User: What is the target?

Reply: It is bacterial phosphinothricin acetyltransferase, an enzyme that inactivates the herbicide phosphinothricin.

User: Here are the sequences. Where does this 76-residue minibinder sit?

Target: MARITPLNHRDAAVAKHIHTVHALAYAQEALLLNVKAFHPLDRTVEDIQSSTECYLGVLQDETLVGVVGFEPDEEPGQVLITSLVVHPEHQRKGCARALMVELFRMGAKDVFAVCTATANAPALDLYRSLGFTEYRFGTIGPEALPLVKLRRACPNPSIEGTASGRLRPPPAAPHVKR

Starting binder: KVTAEDFLNGDKDDARREIRRAIRHQRLTAKDPEARRELEELERRAKDPNADVRELAEEFVRIANKYGLNVHFPIA

Computed backbone of the complex, before any changes:
């Protein structure tokens, strides 16, 4: 039913689908946070298409309903989660958790970092449940939106991570329906 | 809408890693060759462990404004 797959964001149709999920989820988040300027809404299809990020998608009945963006850091063994969104009509059904679990499996030896708004309680609950801990606070934008940075340490290296190693760019995304 | 202050929270090593990452991301995605050249120079300066992180962040914001770059600050 639900399927997780790498997305070929350099394909214009795929980038448009990613952008659609981003736009819907971040618009909902901006309303929740009561902000008029919300940086994630500024990204265009072209910005996604040209991005150095990698993306995993979760598809329901071959429709893209969730996306995690990530990028290996300059620091070896660290990965930054750059976006994690689920289509508003498909939320609270485990899609975001499933994306993150697959990402952790792929980067079993990696430390993961993420930044989110301090008022985004659903996101904070998810990250804490996945083993992230807060390490830095800040603000962004003209409204001084409060942000928090979280980090998840590499778990026990004797577990299933020996075959996965470090993350690499995923292959082209094969099947995203319109 | 990012400011230099957005890169200066936390300890010095964390802030340095974040500004270096931001510079690299924009260098790799910039389409204007002049913007890319300025970002390459800034990235080189950012590799100096003694570089002033506030100065790096201020110059990065200046470059972004000069070239109209859509700065990506990842919020997930």
């Amino acid at each position: 039913m639900a399927r997780i797959t790498p997305l070929n964001h350099r394909d214009a149709a795929v980038a448009k689908h990613i952008h659609t999920v981003h736009a819907l989820a971040y618009a909902q988040e901006a309303l929740l946070l009561n902000v008029k300027a919300f940086h994630p809404l500024d990204r265009t299809v072209e910005d996604i298409q040209s991005s150095t990020e990698c993306y995993l998608g979760v598809l329901q009945d071959e429709t893209l309903v969730g996306v995690v963006g990530f990028e290996p850091d300059e620091e070896p063994g660290q990965v930054l989660i750059t976006s994690l969104v689920v289509h508003p009509e498909h939320q609270r059904k485990g899609c975001a958790r499933a994306l993150m679990v697959e990402l952790f499996r792929m980067g079993a030896k990696d430390v993961f970092a993420v930044c989110t708004a301090t008022a985004n309680a659903p996101a904070l609950d998810l990250y804490r449940s996945l083993g992230f801990t807060e390490y830095r606070f800040g603000t962004i934008g003209p409204e001084a939106l409060p942000l928090v940075k979280l980090r998840r340490a590499c778990p026990n290296p004797s577990i299933e991570g020996t075959a996965s190693g470090r993350l690499r760019p995923p292959p082209a995304a094969p099947h995203v329906k319109r | 809408k990012v400011t230099a202050e957005d890169f200066l929270n936390g300890d010095k090593d964390d802030a340095r890693r974040e500004i270096r990452r931001a510079i690299r991301h924009q260098r790799l995605t910039a389409k204007d060759p002049e913007a890319r050249r300025e970002l390459e120079e800034l990235e080189r300066r950012a590799k100096d462990p003694n570089a002033d992180v506030r100065e790096l962040a201020e110059e990065f914001v200046r470059i972004a404004n000069k070239y109209g770059l859509n700065v990506h600050f990842p919020i997930a």

Reply: Its first helix and terminal loops lie against target strands and the neighboring helices and loops, a site with both charged and hydrophobic side chains. All structures and binding effects here are a prediction model's estimates, not measurements.

User: The starting design is the baseline. How does it fare with Gly10→Ala + Ile75→His?

Reply: Gly10 grazes the target's Arg136. Ile75 rests against the target's Phe38, Pro40 and Ile140, with a backbone hydrogen bond to Tyr26. Predicted binding is greatly reduced, and the binder cannot be placed reliably. Polar histidine may suit that greasy patch poorly, though losing glycine's flexibility could also matter.

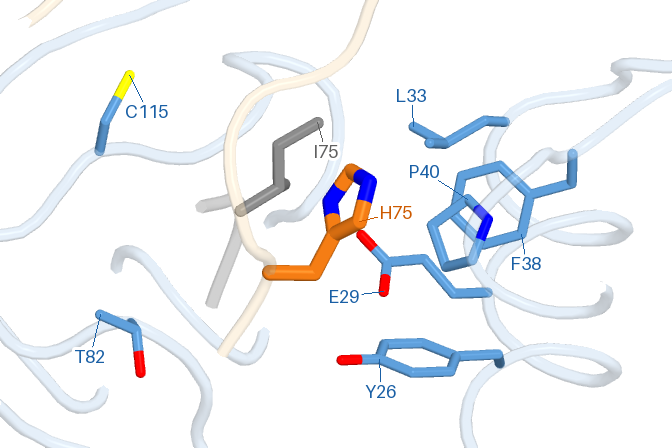
Ile75→His near the target's Tyr26, Phe38 and Pro40, with the old side chain gray, the new one orange and target residues blue. Each close-up shows one of several predicted models, with close polar atoms joined by dashes; some don't hold up in repeat predictions, and the text doesn't count them.

User: What about Phe7→Asp + Ile75→Val?

Reply: Phe7 has no consistent target contact, while Ile75 occupies the hydrophobic patch. The modelled interface deteriorates sharply, leaving no trustworthy placement. Valine may underfill the patch, or aspartate may disturb the binder's own packing.

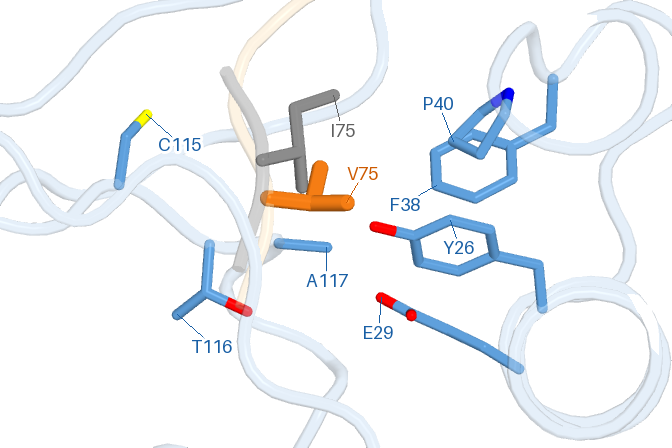
Ile75→Val near the target's Tyr26, Phe38 and Pro40.

User: And Leu8→Glu + Asn9→Pro?

Reply: Leu8 makes no regular contact, and Asn9 lies against the target's Arg136 and Gly138. The pair is expected to hurt badly, with the binder's position unresolved. Proline's rigidity or the added charge could reshape this loop.

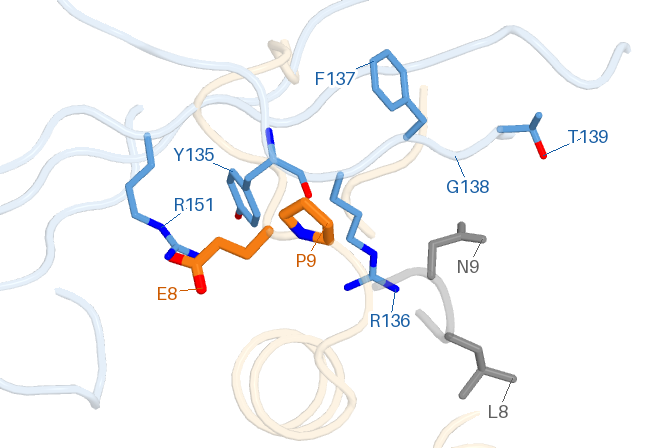
Leu8→Glu + Asn9→Pro overlaid near the target's Arg136 and Gly138.

User: What does Asp6→Gln + Phe73→Asn do?

Reply: Both original residues touch the target's Ile140, and Phe73 also meets its His39. Predicted binding falls steeply, and no dependable arrangement emerges. Small, polar asparagine probably cannot replace the ring's packing, but the mutations are not separated.

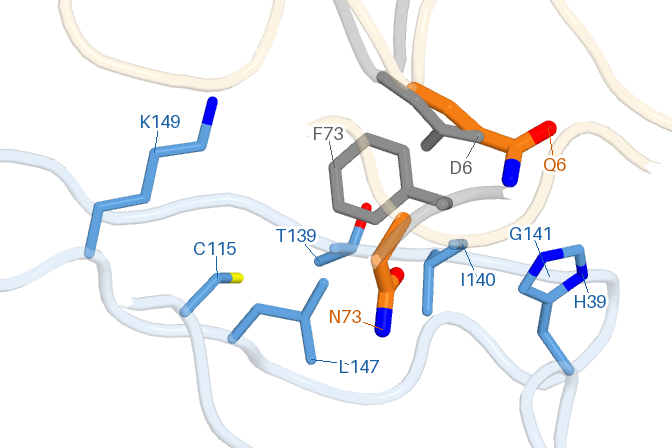
Asp6→Gln + Phe73→Asn overlaid near the target's His39 and Ile140.

User: How about Arg21→Phe + Pro74→Gly?

Reply: Arg21 forms a salt bridge with the target's Glu71 and touches Leu80. Pro74 sits against the target's Leu80 and Thr82. This candidate is predicted to bind far worse, and its docking is uncertain. It gives up both a charge pair and a ring that stiffens the binder's tail, and either might matter.

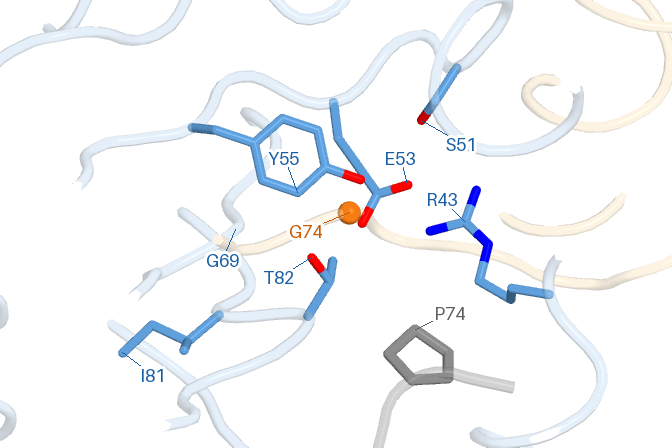
Pro74→Gly overlaid near the target's Ile81 and Thr82.

User: What happens with Lys1→Met + Phe7→Leu?

Reply: Lys1 brushes the target's Gly141 and Pro142, while Phe7 has no lasting contact. The modelled interface deteriorates severely, with no credible placement. Such sparse contacts do not explain the loss.

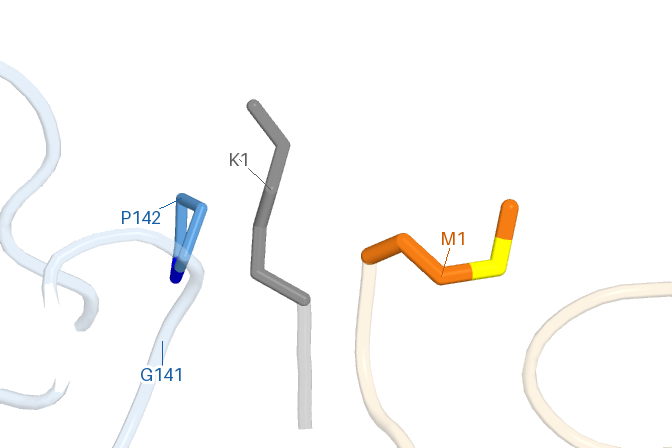
Lys1→Met overlaid near the target's Gly141 and Pro142.

User: And Asp6→Ile + Arg24→Ser?

Reply: Asp6 leans on the target's Ile140, and Arg24 has no regular target partner. Predicted binding is much reduced, and the binder finds no settled position. Branched isoleucine might distort the loop, or serine might weaken the helix.

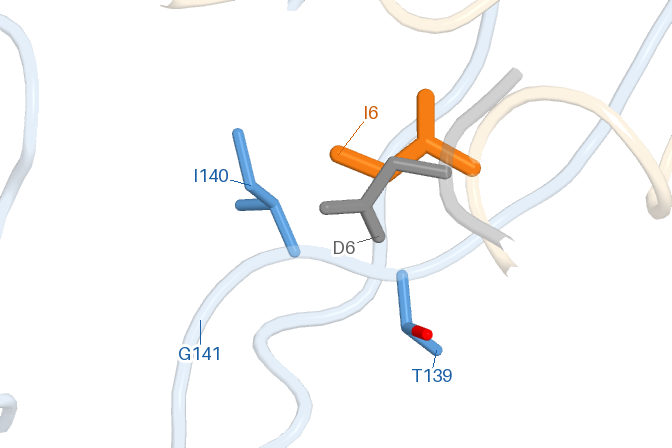
Asp6→Ile overlaid near the target's Thr139, Ile140 and Gly141.

User: What about Val2→Leu + Phe7→Asp?

Reply: Neither original residue consistently touches the target. The mutations are expected to hurt greatly, and the complex cannot be modelled reliably. Every candidate replacing Phe7 does this, so its ring may support the binder's own shape, although it never changes alone.

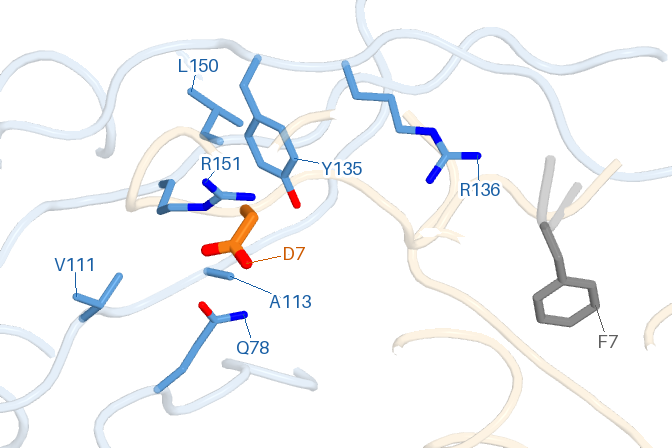
Phe7→Asp overlaid near the target's Tyr135 and Arg136.

User: How does Asp14→Leu + Ile75→Gln fare?

Reply: Asp14 skims the target's Tyr135 and Arg136, and Ile75 lies by its Phe38, Pro40 and Ile140. Again predicted binding drops heavily, without a dependable placement. With histidine and valine, glutamine suggests that position 75 needs both hydrophobicity and enough bulk, though each comes with another mutation.

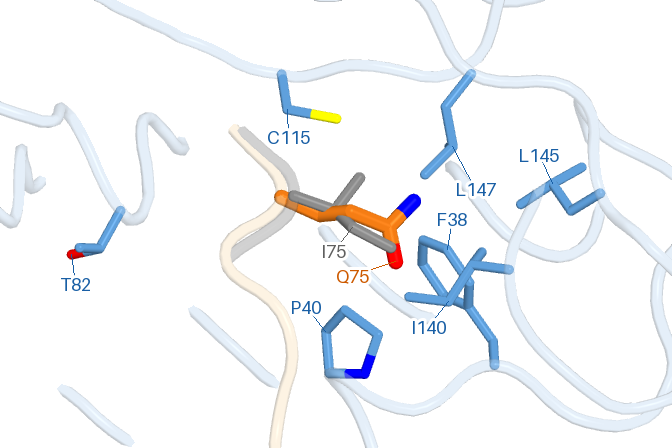
Ile75→Gln near the target's Phe38, Pro40 and Ile140.

User: And Arg21→His + Thr29→Tyr?

Reply: Arg21 pairs with the target's Glu71, and Thr29 lightly touches its Ser50 and Thr52. The modelled interface is far poorer, and the binder's location is unclear. Histidine lacks arginine's reach and reliable charge, while tyrosine may crowd the target's loop.

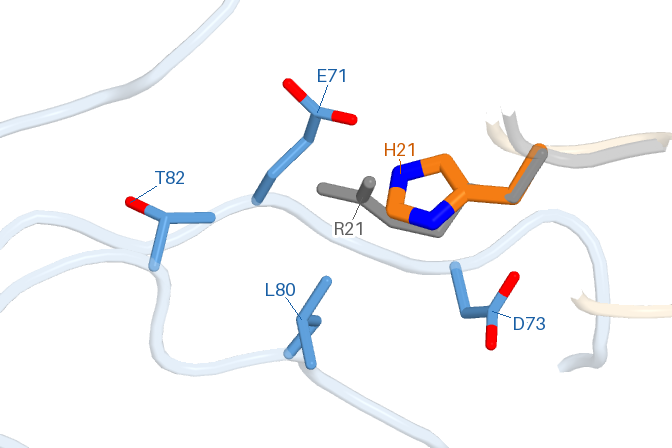
Arg21→His overlaid near the target's Glu71, Asp73 and Leu80.

User: What does Lys1→Thr + Val71→Ala do?

Reply: Lys1 grazes the target's Gly141 and Pro142, and Val71 grazes its His39. Predicted binding is reduced. Neither new residue keeps a regular contact. The binder's Arg21 trades its salt bridge for contact with the target's Asp73, and the binder's Glu43 comes unfavorably near the target's Glu74. His72 and Pro74 in the tail lose the target's Arg43 and Leu80, respectively. Val71 may help position that tail.

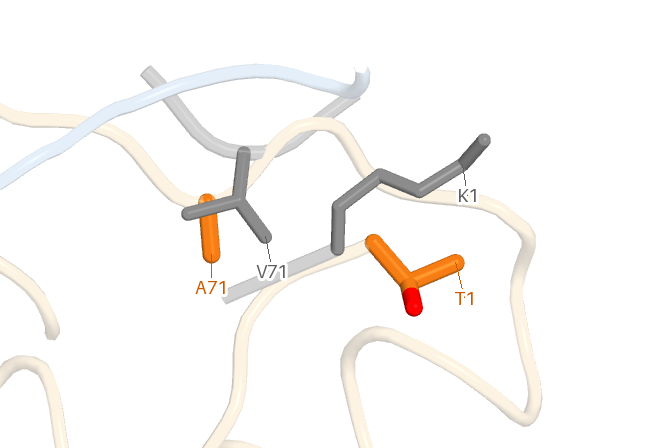
Lys1→Thr + Val71→Ala overlaid, with no target residue close enough to draw.

User: How about Arg20→Phe + Asn70→Trp?

Reply: Arg20 forms a salt bridge with the target's Glu74. Asn70 hydrogen-bonds to the target's Asp47 and the backbone of Asp42. A large loss of binding is predicted, with no convincing arrangement. Bulky aromatics are probably poor partners for these acidic spots.

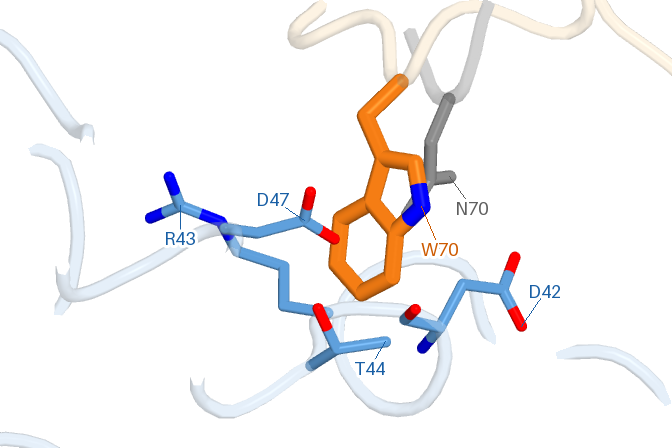
Asn70→Trp overlaid near the target's Asp42 and Asp47.

User: And Asn9→Tyr + Arg24→Leu?

Reply: Asn9 touches the target's Arg136 and Gly138, while Arg24 has no consistent contact. Predicted binding is essentially unchanged, so the baseline stays. The binder sits differently, with Tyr9 disengaged and Leu24 against the target's Cys54, Phe70, Glu71, Pro72 and Val79. The new hydrophobic packing may offset what is lost.

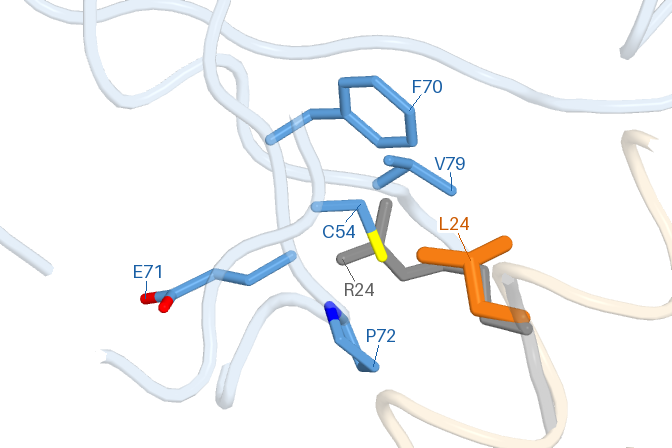
Arg24→Leu overlaid near the target's Cys54, Phe70 and Val79.

User: What happens with Asn9→Gln + Arg17→Tyr?

Reply: Asn9 lies by the target's Arg136 and Gly138, and Arg17 rests on its Glu75. Predicted binding is improved, and this candidate becomes the baseline. Gln9 touches and hydrogen-bonds to the target's Thr139. Tyr17 lies against the target's Asp73 and Glu74, hydrogen-bonding to Asp73, and the binder's Arg24 gains a salt bridge to Glu74. Glutamine's extra reach and tyrosine's ring and hydroxyl may both contribute.

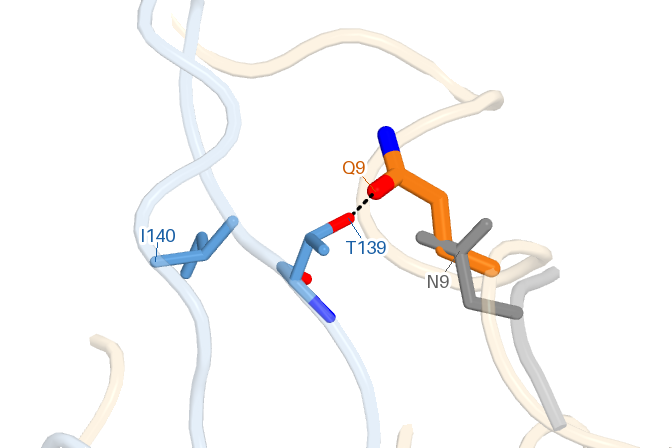
Asn9→Gln overlaid near the target's Thr139 and Ile140.

User: From that baseline, what about Asp14→His + Ala76→Ile?

Reply: Asp14 now forms salt bridges with the target's Arg136 and Lys149. Ala76 touches the target's Ser83, and its backbone hydrogen-bonds to Cys115, Thr116 and Tyr127. The modelled interface deteriorates greatly. His14 keeps its neighbors but loses the salt bridges. Ile76 adds contacts with the target's Ile81, Leu84 and Val114 but loses the hydrogen bond to Tyr127. The binder's Ile75 leaves the target's Tyr26, Phe38 and Pro40 for Leu147. Extra bulk may displace the tail, and the lost charge could also count.

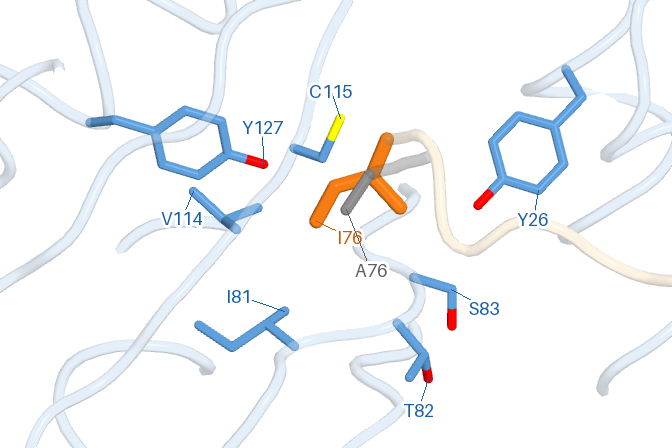
Ala76→Ile near the target's Ile81, Ser83 and Tyr127.

User: And Thr29→Ser + His72→Phe?

Reply: Thr29 brushes the target's Ser50 and Thr52, and His72 lies against its Arg43. The pair is expected to help, and both mutations join the baseline. Ser29 stays peripheral, also skimming the target's Ser51. Phe72 keeps the target's Arg43 and reaches Glu53 and Thr82. Broader packing by the larger ring is the likelier reason, though it is not tested alone.

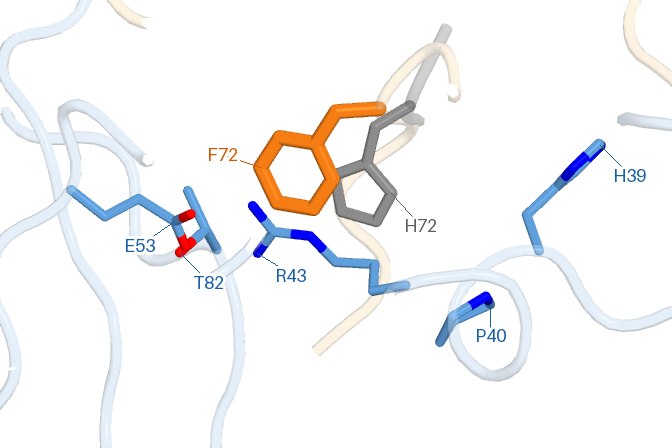
His72→Phe near the target's Arg43, Glu53 and Thr82.

User: What does Glu18→Asn + Phe73→Ile do?

Reply: Glu18 forms a salt bridge with the target's Lys149, and Phe73 touches its His39 and Ile140. Predicted binding is sharply reduced. The binder repositions, with Asn18 only grazing the target's Arg136 and Ile73 making a backbone hydrogen bond to its Thr139. The missing ring or the missing charge could be responsible.

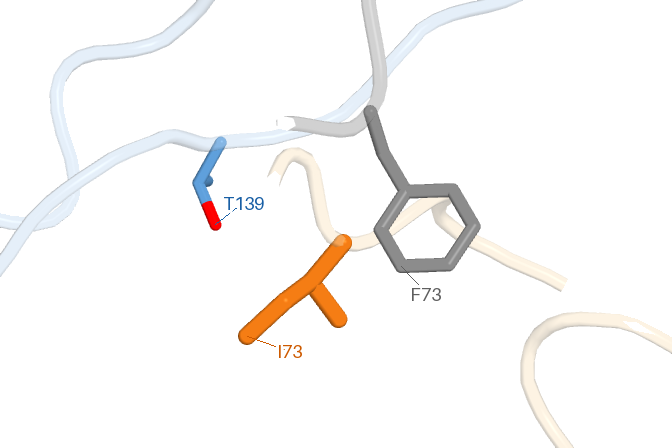
Phe73→Ile overlaid near the target's Thr139.

User: How about Lys1→Gly + Glu18→Asn?

Reply: Lys1 now has no regular contact, and Glu18 pairs with the target's Lys149. Predicted binding is about the same, so neither mutation is kept. Gly1 remains unengaged. Asn18 hydrogen-bonds to the target's Lys149 and Thr139 backbone and touches Ile140. The binder's Val2 and Asp6 gain contacts with the target's His39 and Gly141, respectively, while Gln9 loses the target's Thr139 and Asp14 its packing against Arg136. These exchanges may cancel. Since Asn18 is tolerated here, Phe73→Ile probably drives the previous candidate's loss.

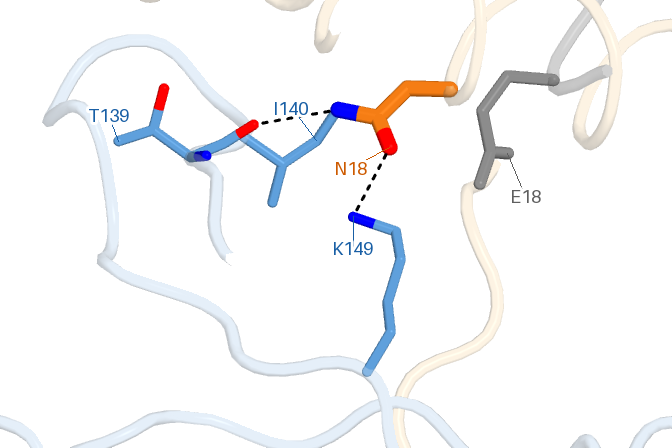
Glu18→Asn near the target's Thr139, Ile140 and Lys149.

User: Which design is best overall?

Reply: It carries Asn9→Gln + Arg17→Tyr + Thr29→Ser + His72→Phe. Its predicted binding is far better than the starting design's, and its interface is modelled with confidence.

Final binder: KVTAEDFLQGDKDDARYEIRRAIRHQRLSAKDPEARRELEELERRAKDPNADVRELAEEFVRIANKYGLNVFFPIA

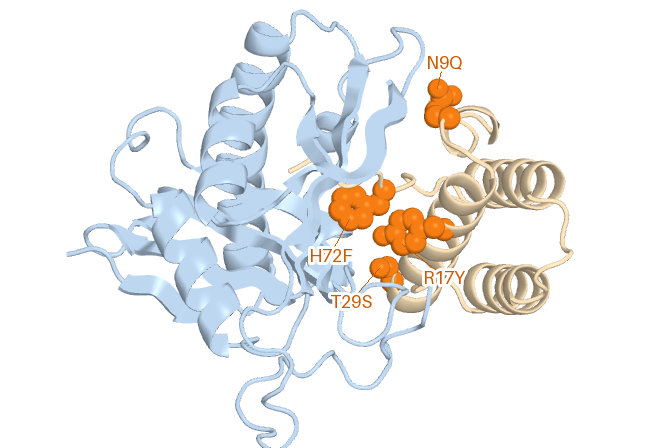
The final complex, with the target pale blue, the binder pale orange and side chains that differ from the start as orange spheres.

User: What does this target want from a binder?

Reply: The predictions favor a closely fitted tail, though paired mutations make individual preferences tentative. That means polar Asn70 by the target's Asp47, aromatic Phe72 by its Arg43, and aromatic Phe73 by its His39 and Ile140. Rigid Pro74, hydrophobic Ile75 by the target's Phe38 and Pro40, and small Ala76 appear to position the tail's backbone hydrogen bonds.

Elsewhere they favor hydrogen-bonding Gln9 and Tyr17, acidic Asp14 facing the target's Arg136 and Lys149, and basic Arg20 facing its Glu74. Arg21 is best retained, while position 18 accepts glutamate or asparagine.

They disfavor smaller or polar residues at binder positions 73 and 75, bulk at 29, 70 and 76, and replacing Phe7 or Val71, even though those residues have little contact with the target.